# Substitutions in an antibody against a mimivirus KilA-N domain

A tryptophan at the very end of the target sequence was the most distinctive residue of a site made of helix, strand and loop. The target was the KilA-N domain of putative KilA-N domain-containing protein L33, from Acanthamoeba polyphaga mimivirus, and the binder was an antibody Fv.

Target sequence: RYTKCQYCDIYIIIDNENGYINITSLCSIISKKIGKEKTFKQWKKNKTSKEQVEEMAKLEKISEKKLFIDICSGPKKMQGKYIHPGLVTLVVHWISPEFAAKVSLWIEEW

Starting design: VH: QVQLQESGPGLVKPSQTLSLTCSFSGFSVYTYGFAIGWIRQPSGKGLEWLAHIASKDKKYYNPSLKSRLTISKDTSKNQVSLKITSVTAADTAVYFCARVQKLARYIDSWGQGTLVTVSS VL: DIQMTQSTSSLSASVGDRVTITCRASQSISNRLNWYQQKPGKAVKLLIYWASNLESGVPSRFSGSGSGTDYTLTISSLQQEDFATYFCQQLSRGRITFGQGTKLEIK

Numbering runs sequentially along each chain, without an antibody numbering scheme. All structures and outcomes here were computed, and none was measured.

## Heavy-chain T31L

T31L, in CDR-H1, was predicted to be neutral. Neither this variant nor the starting design could be placed reliably on the target, so contacts offered no explanation. The start remained the working design.

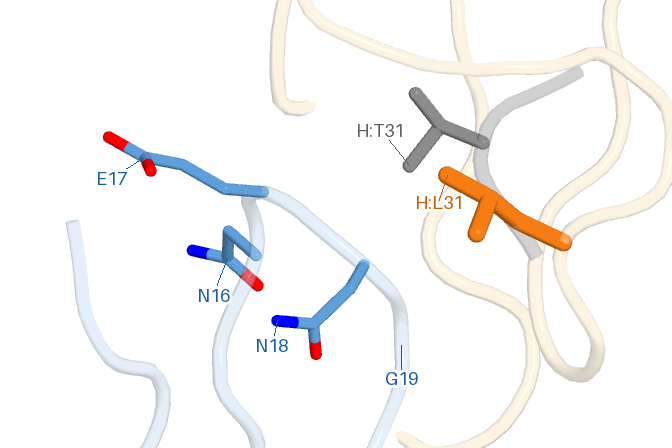
Heavy-chain T31L is shown with the old side chain gray, the new one orange, and target Asn16, Glu17, Asn18 and Gly19 blue. Only one of the repeated predictions is pictured each time, with dashes for its possible hydrogen bonds; only those that persist from model to model count as bonds in the text.

## Heavy-chain V29A

Trimming another CDR-H1 side chain with V29A was expected to leave affinity about unchanged. The binding orientation stayed uncertain, and valine was retained.

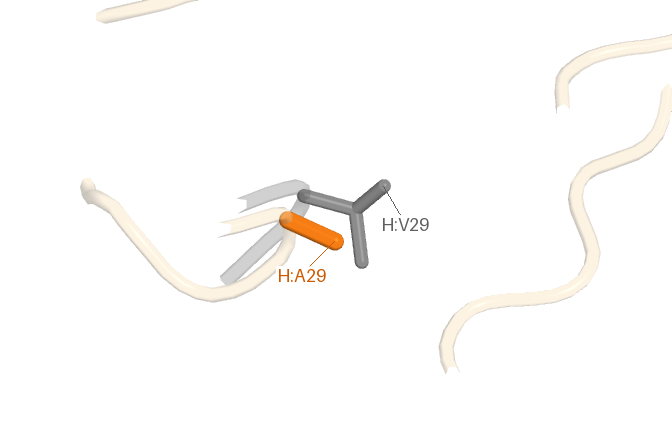
Heavy-chain V29A is shown with the old binder laid onto the new pose and no target residue close enough to draw.

## Heavy-chain L103W

In CDR-H3, L103W was predicted to be beneficial and entered the working design. A credible pose emerged, with the tryptophan against target Ile12, Ile14, Ile21, Pro85 and Ile107 and a backbone hydrogen bond to target Trp106. The broad indole ring probably covered enough of this hydrophobic patch to anchor the loop.

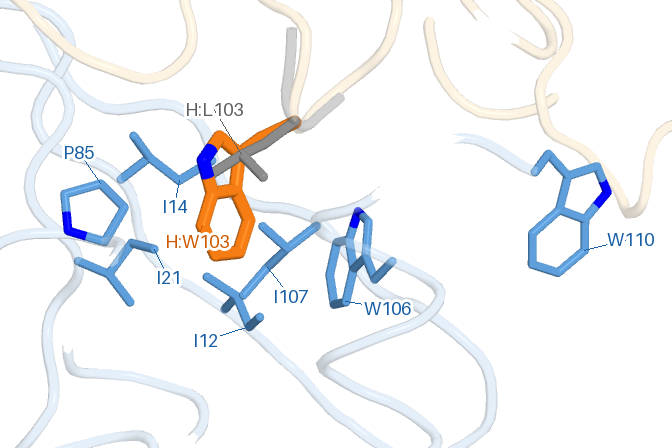
Heavy-chain L103W is shown among target Ile12, Ile14, Ile21, Pro85, Trp106, Ile107 and Trp110.

## Heavy-chain K102L

The neighbouring substitution K102L was expected to enhance affinity greatly and was carried forward. Lysine had lacked a stable partner, whereas leucine lay against target Trp110 and formed a backbone hydrogen bond with it. Heavy-chain Trp103 also reached that ring, and heavy-chain Tyr32 settled on target Ile107 and Trp110. Replacing a charge with a nonpolar group seemingly let a hydrophobic cluster close around the terminal tryptophan.

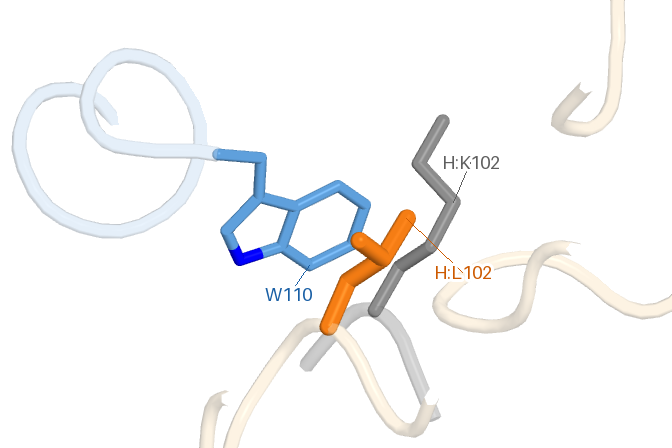
Heavy-chain K102L is shown beside target Trp110.

## Heavy-chain Q101L

Q101L, also in CDR-H3, was predicted to be strongly deleterious and was discarded. Glutamine had hydrogen-bonded to target Asn16, but with leucine the complex could no longer be modelled confidently. The position may have needed a polar side chain, although no reliable new contacts could support that reading.

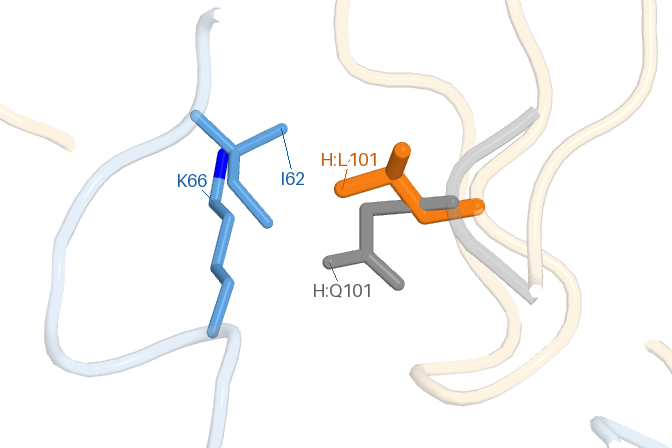
Heavy-chain Q101L is shown with target Ile62 and Lys66, the old binder laid onto the new pose.

## Heavy-chain W103L

Restoring the original CDR-H3 leucine through W103L was expected to reduce affinity sharply, so tryptophan stayed. Leucine still touched target Ile14, Trp106 and Trp110, but lost Ile12, Ile21, Ile107 and the backbone hydrogen bond to Trp106. Heavy-chain Tyr32 also left target Ile107 and Trp110 for His84. Hydrophobicity alone appeared insufficient, as the smaller side chain could not span the patch.

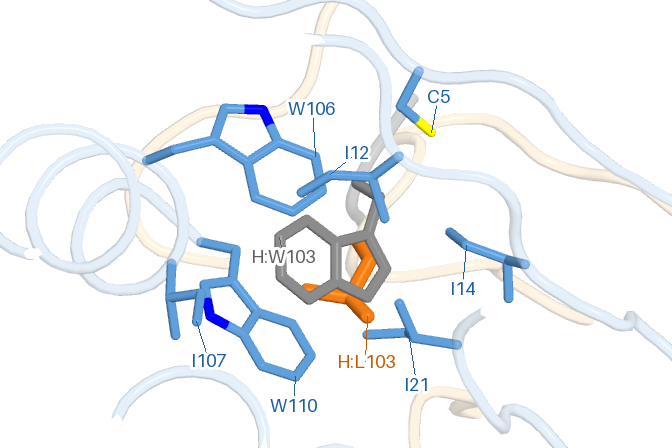
Heavy-chain W103L is shown among target Cys5, Ile12, Ile14, Ile21, Trp106, Ile107 and Trp110.

## Heavy-chain Q101N

Shortening the CDR-H3 amide with Q101N was predicted to be neutral, and glutamine was kept. Asparagine gave up the hydrogen bond to target Asn16 and only grazed Thr3, Ile14 and Asn16, while heavy-chain Thr31 gained contacts with target Asn18 and Pro85. Taken with Q101L, this suggested that polarity mattered more than that particular bond.

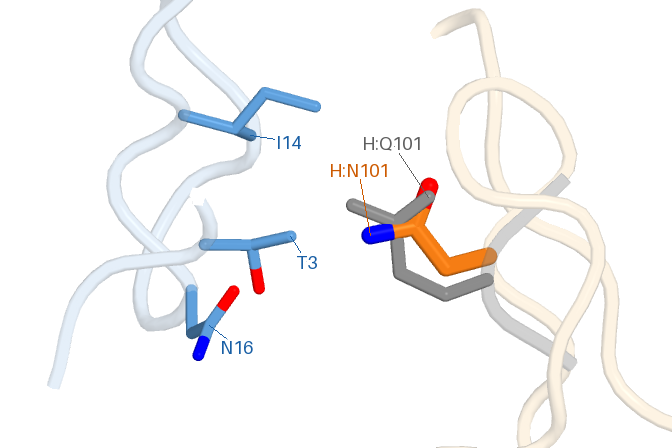
Heavy-chain Q101N is shown near target Thr3, Ile14 and Asn16.

## Heavy-chain T31L on the K102L+L103W background

On this background, T31L was expected to enhance affinity slightly, and it joined the working design. Threonine had merely brushed target Asn18 and Gly19, whereas leucine rested against Asn18. Light-chain Tyr49 also gained a hydrogen bond to the backbone of target Lys4. The added bulk, neutral earlier, presumably helped only once CDR-H3 held the antibody in place.

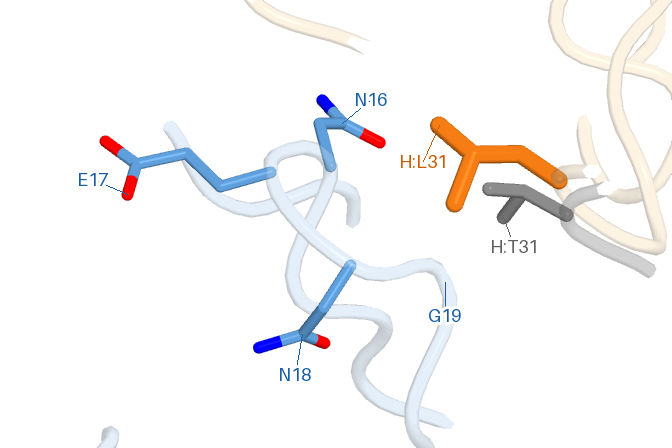
Heavy-chain T31L is shown beside target Asn16, Glu17, Asn18 and Gly19.

## Heavy-chain V29A on the T31L+K102L+L103W background

The prediction for V29A was again neutral, and it was not adopted. Neither side chain engaged the target consistently. Contacts were gained and lost elsewhere, including a new salt bridge from heavy-chain Lys56 to target Glu60, without evident net effect.

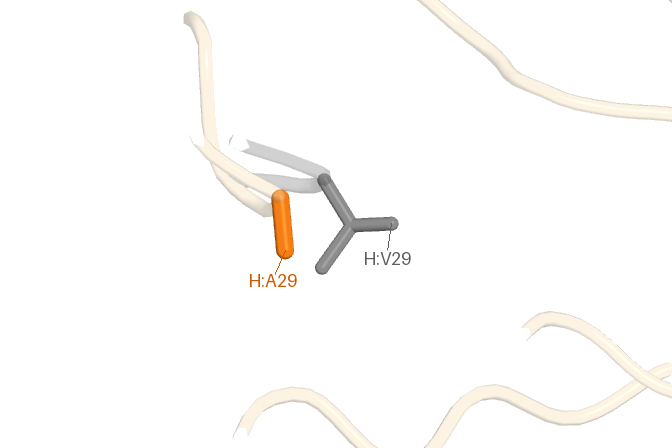
Heavy-chain V29A is shown with no target residue near enough to draw.

## Heavy-chain R99H

At the base of CDR-H3, R99H was predicted to be deleterious and was dropped. Arginine had hydrogen-bonded to the backbone of target Asn16, while histidine made no lasting contact, probably for lack of reach. Heavy-chain Phe27 moved onto that target loop, but heavy-chain Leu31 and Phe34 lost their packing against its Asn18 and Asn16, respectively.

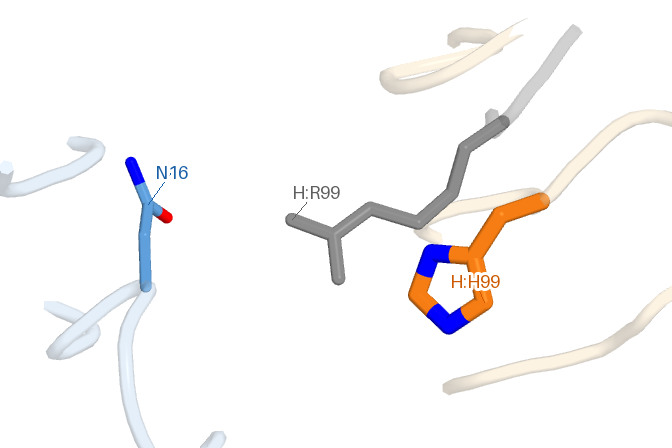
Heavy-chain R99H is shown with target Asn16.

## Heavy-chain D108L

D108L, at the other end of CDR-H3, was expected to enhance affinity and became part of the working design. Aspartate had scarcely reached target Asn16, whereas leucine packed against it. Leucine plausibly covered this uncharged residue without the cost of stripping water from a carboxylate.

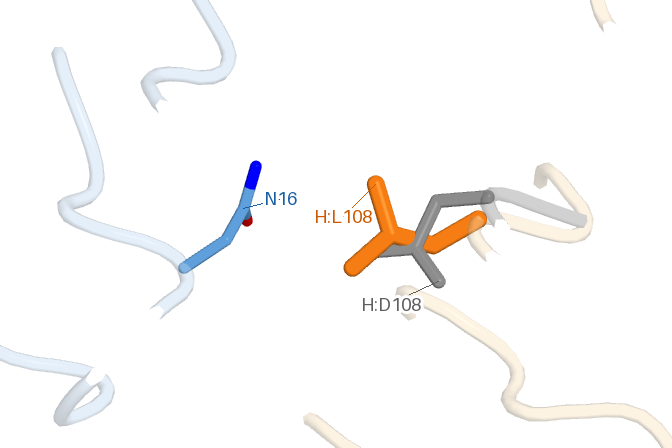
Heavy-chain D108L is shown with target Asn16.

## Heavy-chain S28D

A large reduction in affinity was expected from S28D in CDR-H1, so serine stayed. Serine had made no persistent contact, while aspartate leaned on target Asn18 and formed a backbone-to-backbone hydrogen bond with Glu17. However, heavy-chain Leu31 lost target Asn18, and heavy-chain Tyr32 lost target Ile107 and Trp110. The local gains seemed to draw CDR-H1 away from more valuable packing.

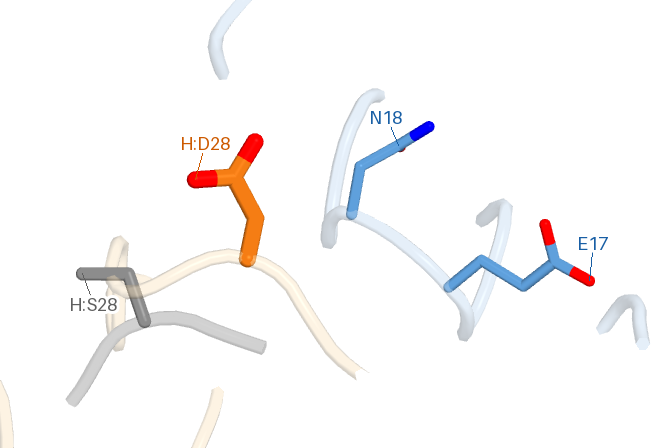
Heavy-chain S28D is shown with target Glu17 and Asn18, the old binder laid onto the new pose.

## Heavy-chain L102I

The CDR-H3 isomer swap L102I was predicted to be highly deleterious and was rejected. Isoleucine still lay against target Trp110 but lacked leucine's backbone hydrogen bond to it. Heavy-chain Tyr32 came off target Ile107 and Trp110, and heavy-chain Gln101 lost its bond to target Asn16. Branching next to the backbone may have distorted the loop.

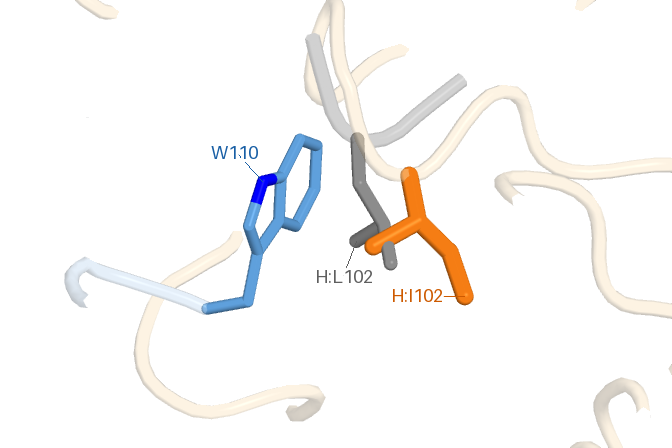
Heavy-chain L102I is shown beside target Trp110.

## Heavy-chain L31H

L31H, in CDR-H1, was expected to reduce affinity, and leucine was retained. Histidine preserved the packing against target Asn18, hydrogen-bonded to its backbone and also covered Gly19. These richer contacts did not explain the outcome, though partly burying a polar ring may have carried a cost.

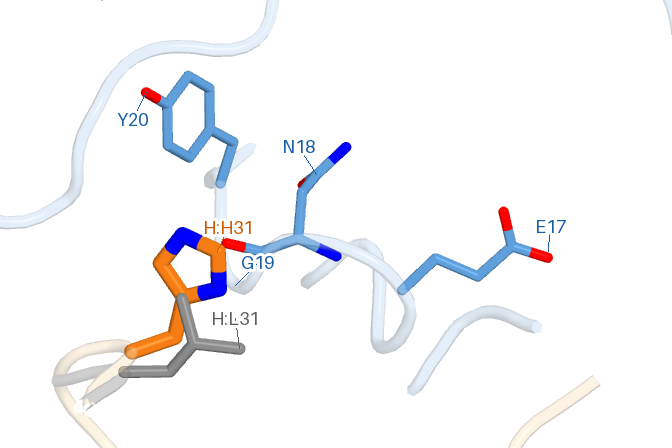
Heavy-chain L31H is shown near target Glu17, Asn18, Gly19 and Tyr20.

## Light-chain Y49A

The framework substitution Y49A was predicted to be severely deleterious and was not kept. By this stage tyrosine only skimmed target Lys4, and alanine had no stable contact. Yet heavy-chain Tyr32 shifted from target Ile107 and Trp110 to Glu60, and heavy-chain Gln101 lost its bond to target Asn16. The tyrosine probably acted indirectly, perhaps by bracing CDR-H3.

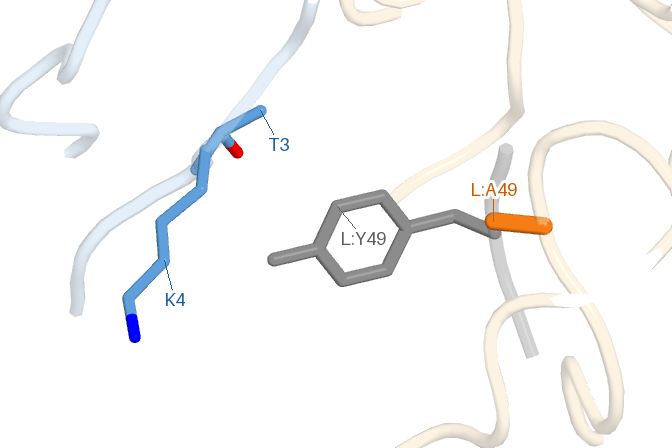
Light-chain Y49A is shown near target Thr3 and Lys4.

## Heavy-chain T31L+K102L+L103W+D108L

The best design combined these substitutions with an unchanged light chain. Together they were expected to enhance affinity greatly over the start, although the modelled interface was only moderately confident.

Final design: VH: QVQLQESGPGLVKPSQTLSLTCSFSGFSVYLYGFAIGWIRQPSGKGLEWLAHIASKDKKYYNPSLKSRLTISKDTSKNQVSLKITSVTAADTAVYFCARVQLWARYILSWGQGTLVTVSS VL: DIQMTQSTSSLSASVGDRVTITCRASQSISNRLNWYQQKPGKAVKLLIYWASNLESGVPSRFSGSGSGTDYTLTISSLQQEDFATYFCQQLSRGRITFGQGTKLEIK

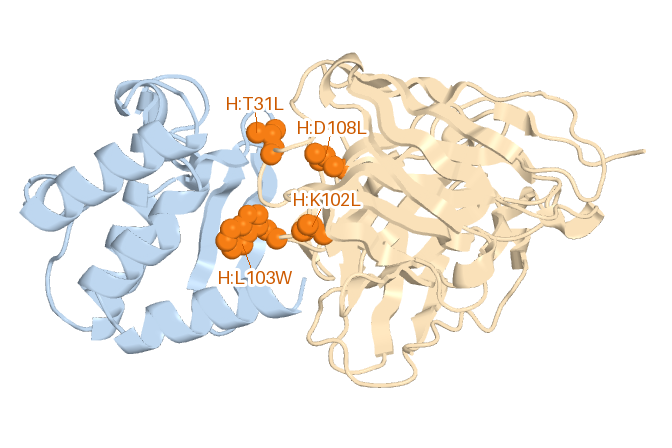
The whole final complex is shown with the target pale blue, the binder pale orange and the side chains that differ from the start as orange spheres.

## What the target wanted from a binder

The predictions favoured a hydrophobic core: a large aromatic at heavy-chain 103 spanning target Ile12, Ile14, Ile21 and Ile107, with heavy-chain Leu102 and Tyr32 against target Trp110. Around target Asn16 and Asn18, they favoured a long hydrogen-bond donor at heavy-chain 99, an amide at 101, and leucines at 108 and, less strongly, 31. Heavy-chain Arg105 and light-chain Arg32 formed modelled salt bridges with target Glu109, but no variant tested their value.

The predictions disfavoured a smaller side chain at heavy-chain 103, lysine or isoleucine at 102, leucine at 101, histidine at 31 or 99, and aspartate at 28, as well as removing the ring of light-chain Tyr49. Whenever heavy-chain Tyr32 left target Ile107 and Trp110, predicted affinity fell steeply despite new contacts elsewhere.